Engineer: The target is a bacterial protein-N(pi)-phosphohistidine--D-fructose phosphotransferase, possibly one domain of it: MNILAITACPTGIAHTYMAAEQLERTGKQLGHTIKVETQGAMGLENRLTEEDIAHADALILAADIAVEGRDRFAALTRVVEVPVQAAIRNPAEIFARLEA

The starting binder is a nanobody, numbered sequentially along its chain: QVQLVESGGGMVQPGGSLRLSCAASGFTFSKYTMAWVRRAPGKGPEWVSIIGGEYLTLYYADSVKGRFTISRDNAKNTLYLQMNSLKPEDTALYYCARLDYEVDDQGVTEIIYWGQGTQVTVSS

Where is the site?

Analyst: It spans the target's helical stretch around Tyr17 and Glu21, loop residues including Ile13, Met42 and Glu45, and a helical patch around Ile88. All structures and binding changes here are computed, with none confirmed by measurement. The starting binder has no reliable pose, so its contacts are unknown.

Engineer: If we swap in Ile50Tyr, in the binder's CDR2, does it hold onto the target any differently?

Analyst: Yes, it is predicted to lose hold. The pose stays uncertain, so contacts cannot say why.

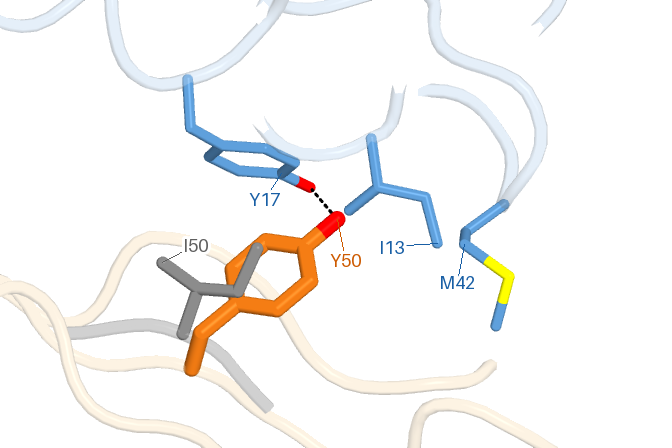
Ile50Tyr, with the old side chain gray, the new one orange, and target Ile13, Tyr17 and Met42 blue. Dashes in these pictures mark polar contacts in a single prediction; only those that persist from model to model count as bonds in the text.

Engineer: Can Ile50Thr + Leu56Gly, both in CDR2, out-bind the incumbent, our best design so far?

Analyst: No, it is expected to fall short. No clear pose emerges, and neither substitution can be blamed alone.

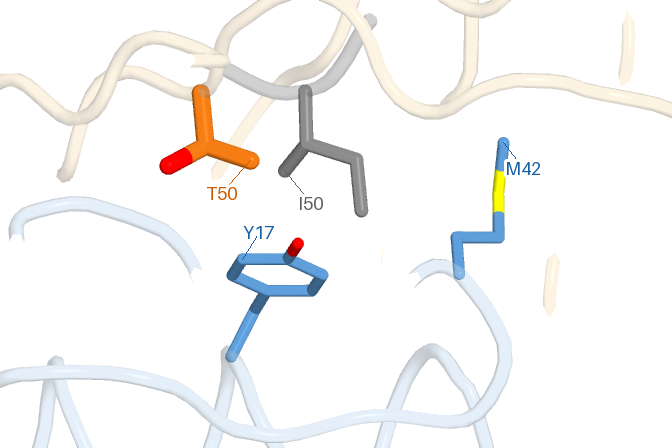
Ile50Thr with target Tyr17 and Met42.

Engineer: Is the CDR3 variant Tyr101Phe a stronger binder?

Analyst: No, it is predicted to bind about as well, so Tyr101 stays. Phe101 does settle against target Met18, Gln22 and Ile88, and the tie suggests the hydroxyl matters little.

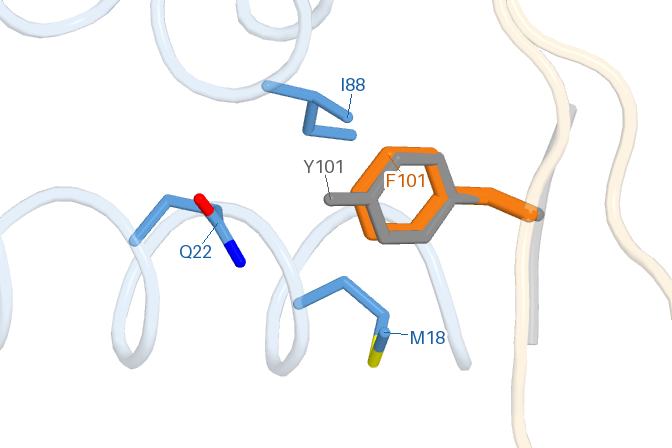
Tyr101Phe with target Met18, Gln22 and Ile88.

Engineer: Would binding be better or worse after Lys31Trp + Ile50Phe, in CDR1 and CDR2?

Analyst: Worse, by prediction, with no dependable pose. Both aromatics tried at position 50 accompany losses, perhaps through crowding, though Trp31 could be responsible here.

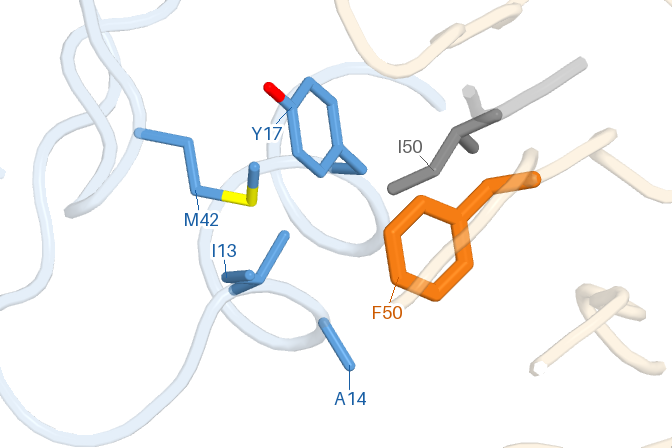
Ile50Phe with target Ile13, Ala14, Tyr17 and Met42.

Engineer: What is the effect of Tyr55Arg + Leu99Asp, in CDR2 and CDR3?

Analyst: Negative, as computed. Two charges replace uncharged side chains, but without a trustworthy pose the cause stays open.

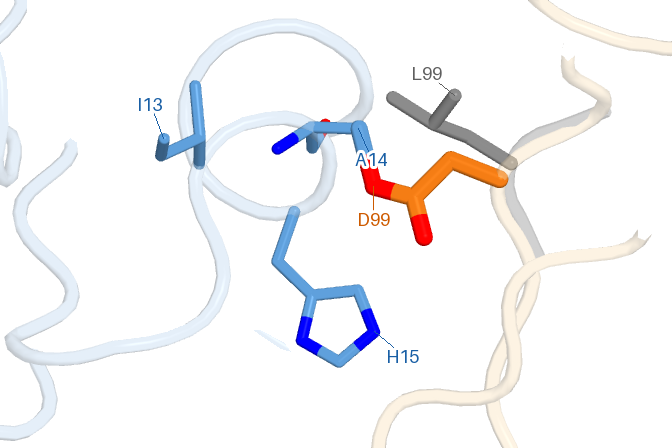
Leu99Asp with target Ile13, Ala14 and His15, the old binder laid onto the new pose.

Engineer: Does Tyr55Arg + Glu110Leu, the latter in CDR3, gain affinity?

Analyst: No, predicted affinity drops, and the pose is unresolved. Arg55 is common to this step and the previous one but is never tested alone.

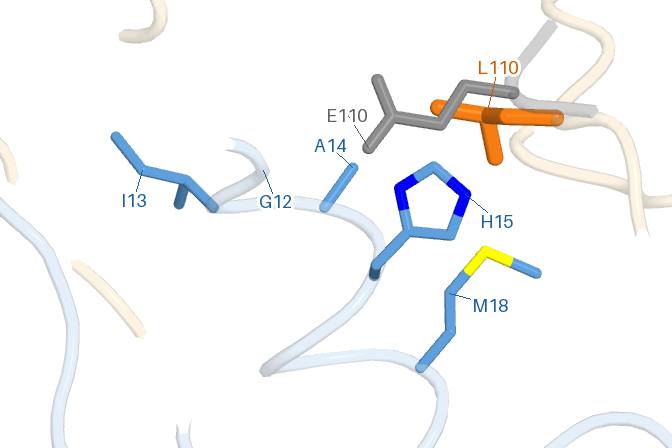
Glu110Leu with target Gly12, Ile13 and Ala14.

Engineer: Still on the starting design, does Ile50Met + Tyr55Met change the binder's hold?

Analyst: Yes, it is predicted to hold on better and becomes the incumbent. Met50 rests against target Tyr17 and Met42, while Met55 lies along Glu21, Glu24, Arg25 and Lys28. Flexible methionine plausibly fits both the hydrophobic patch and the carbon stems of those charged residues, but the credit belongs to the pair.

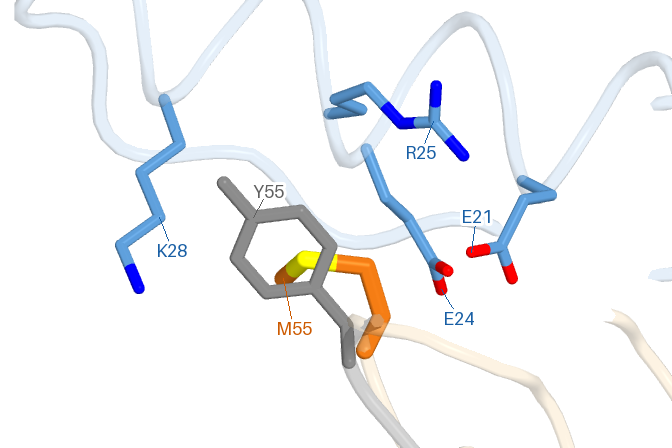
Tyr55Met with target Glu21, Glu24, Arg25 and Lys28.

Engineer: In CDR2, Tyr59 sits against target Tyr17, Thr38, Met42 and Glu45. Can Tyr59Trp out-bind the incumbent?

Analyst: No, it falls far short in the prediction and loses its defined pose. The larger ring probably overfills the space tyrosine occupies.

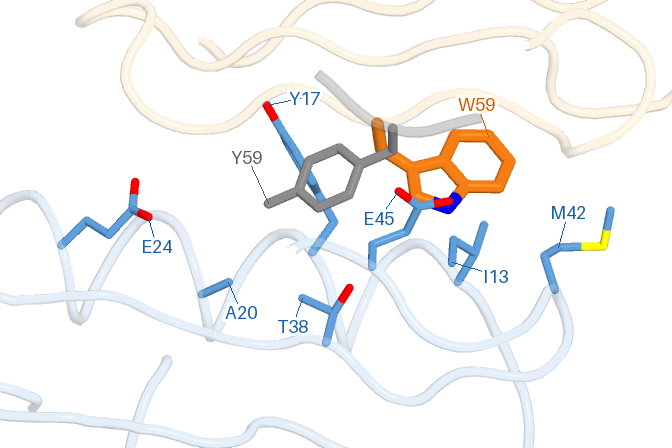
Tyr59Trp with target Tyr17, Thr38, Met42 and Glu45.

Engineer: Leu58 in CDR2 grazes target Glu45. Val108 in CDR3 nestles among target His15, Gln85, Ile88 and Arg89, its backbone hydrogen-bonding to the first two. Is Leu58Tyr + Val108Glu a stronger binder?

Analyst: No, it is modelled as weaker, with no clear placement. Burying a charge in valine's place may be costly, although Tyr58 could contribute.

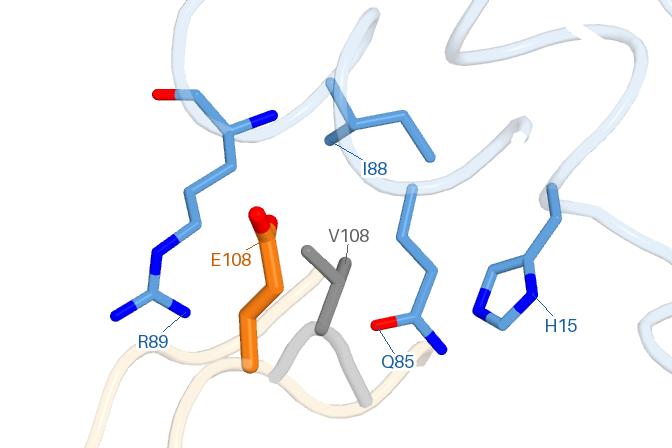
Val108Glu with target His15, Gln85, Ile88 and Arg89, the variant laid onto the earlier design's pose.

Engineer: The binder's Met50 contacts target Tyr17 and Met42. Would binding be better or worse after Met50Thr?

Analyst: Far worse, the prediction says, and the pose becomes uncertain. Short, polar threonine probably reaches that patch poorly, which this particular incumbent seems unable to tolerate.

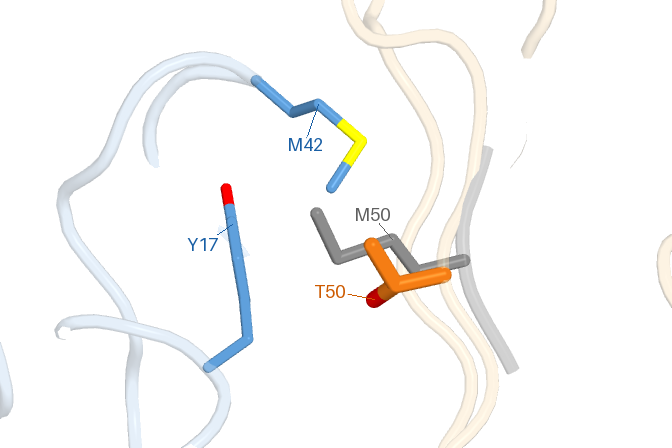
Met50Thr with target Tyr17 and Met42.

Engineer: Glu110 in CDR3 lies against target Gly12 and Ala14 and hydrogen-bonds to the backbone of Ile13 and Ala14. What is the effect of Glu110Val?

Analyst: Strongly negative, as computed, with no settled pose. A carboxylate suits the exposed backbone amides at the start of a helix, and valine's inability to bond with them likely explains the loss.

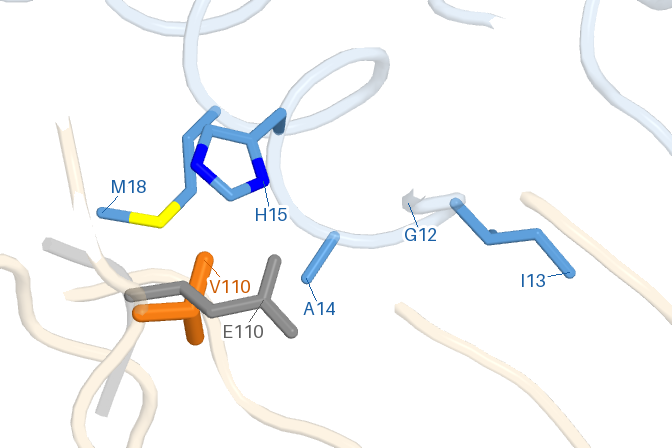
Glu110Val with target Gly12, Ile13 and Ala14.

Engineer: Thr33 in CDR1 only brushes target Met18 and Glu21. Is Thr33Leu a gain-of-affinity substitution?

Analyst: Yes, predicted affinity improves, and it is carried forward. Leu33 packs against target Tyr17, Met18 and Glu21, its longer nonpolar side chain apparently filling space that threonine leaves open.

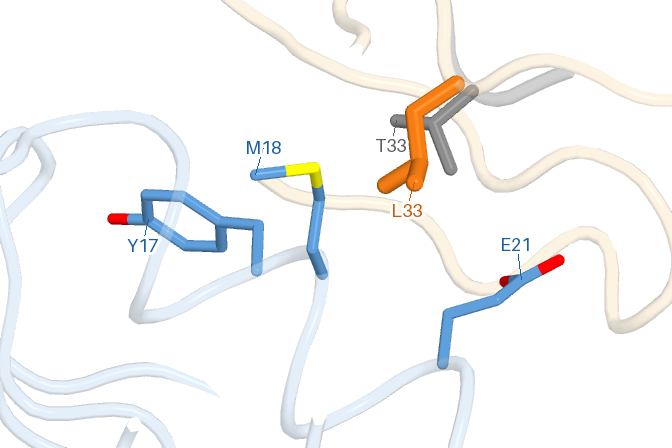
Thr33Leu with target Tyr17, Met18 and Glu21.

Engineer: Glu54 in CDR2 forms a salt bridge with target Arg25, and its backbone hydrogen-bonds to Glu21. With Glu54Lys, does the binder hold on any differently?

Analyst: Yes, it is predicted to lose much of its hold. Lys54 finds no lasting contact, and the binder's Leu33 and Met55 both lose their packing against target Glu21. Repulsion from Arg25 may displace the loop.

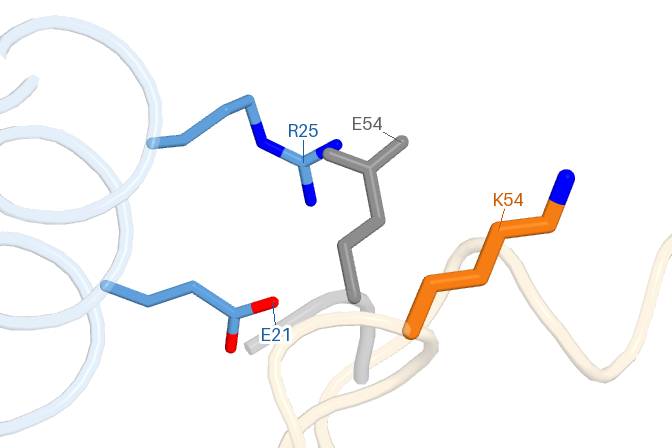
Glu54Lys with target Glu21 and Arg25.

Engineer: The binder's Met50 still meets target Tyr17 and Met42, while its Met55 lines Glu21, Glu24 and Arg25, with a backbone hydrogen bond to Glu21. Can Met50Thr + Met55Thr out-bind the incumbent?

Analyst: No, it is a predicted tie, so both methionines stay. Thr50 only skims target Met42. Thr55 keeps the backbone bond, packs against Glu21 and Glu24, and adds a side-chain hydrogen bond to Glu21. That bond might offset the large cost seen with Met50Thr alone, but Leu33 is now present too and may cushion it.

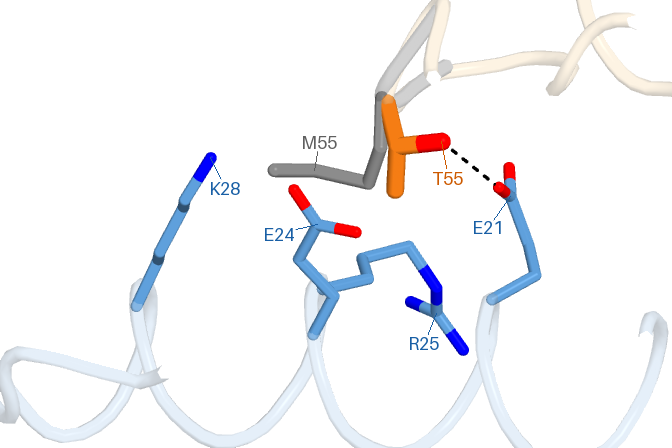
Met55Thr with target Glu21, Glu24, Arg25 and Lys28.

Engineer: Thr57 in CDR2 hydrogen-bonds to target Glu24. Would binding be better or worse after Thr57Pro?

Analyst: Much worse, by prediction, and no reliable pose remains. Proline cannot donate that bond and may also distort the backbone.

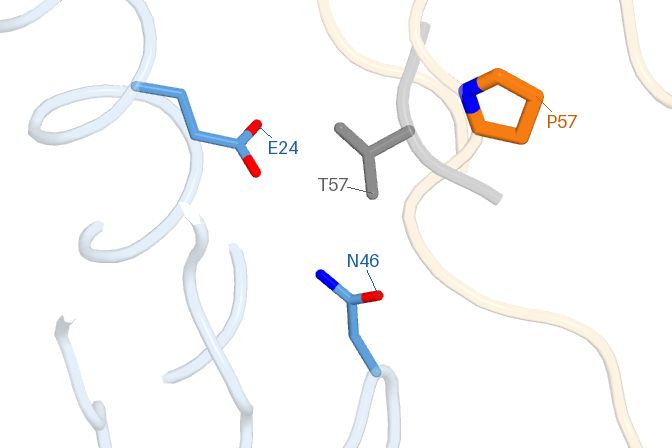
Thr57Pro with target Glu24 and Asn46.

Engineer: Gly107 in CDR3 makes only glancing contact with target Gln85 and Arg89. Is Gly107Asn a gain-of-affinity substitution?

Analyst: Yes, computed affinity improves, and it is kept. Asn107 merely grazes target Gln85, which explains little. However, the binder's Gln106 gains a backbone hydrogen bond to target Arg89, while its Leu33 loses packing against Glu21. The benefit may come indirectly, through the loop's shape.

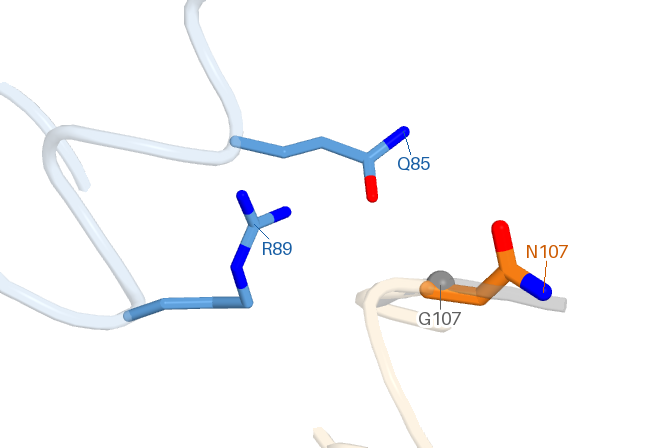
Gly107Asn with target Gln85 and Arg89.

Engineer: Which design is best overall?

Analyst: The one carrying Thr33Leu + Ile50Met + Tyr55Met + Gly107Asn. It is predicted to bind far better than the start, with moderate confidence in its interface: QVQLVESGGGMVQPGGSLRLSCAASGFTFSKYLMAWVRRAPGKGPEWVSMIGGEMLTLYYADSVKGRFTISRDNAKNTLYLQMNSLKPEDTALYYCARLDYEVDDQNVTEIIYWGQGTQVTVSS

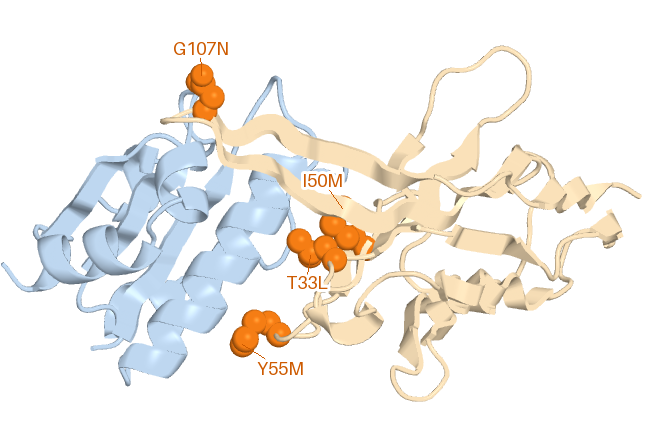
The final complex, with the target pale blue, the binder pale orange, and side chains that differ from the start as orange spheres.

Engineer: What does this target want from a binder?

Analyst: The predictions favor well-fitted nonpolar cover over target Tyr17, Met18 and Met42, from the binder's Leu33, Met50 and Tyr59. Around target Ile88, they favor an aromatic ring at binder position 101 and probably a compact hydrophobic residue at 108, with asparagine preferred to glycine at 107.

They also favor specific polar partners: an acid at binder position 54 for target Arg25, a hydroxyl at 57 for Glu24, and a carboxylate at 110 for the backbone of Ile13 and Ala14. Methionine suits binder position 55, although threonines at both 50 and 55 tie with the methionines when Leu33 is present.

On the binder, the predictions argue against tryptophan at 59, charge reversal at 54, proline at 57, a hydrophobic residue at 110, and shortening Met50 alone. Aromatics at 50 fare poorly in the starting design, while the case against charges at 55, 99 and 108 rests only on paired substitutions.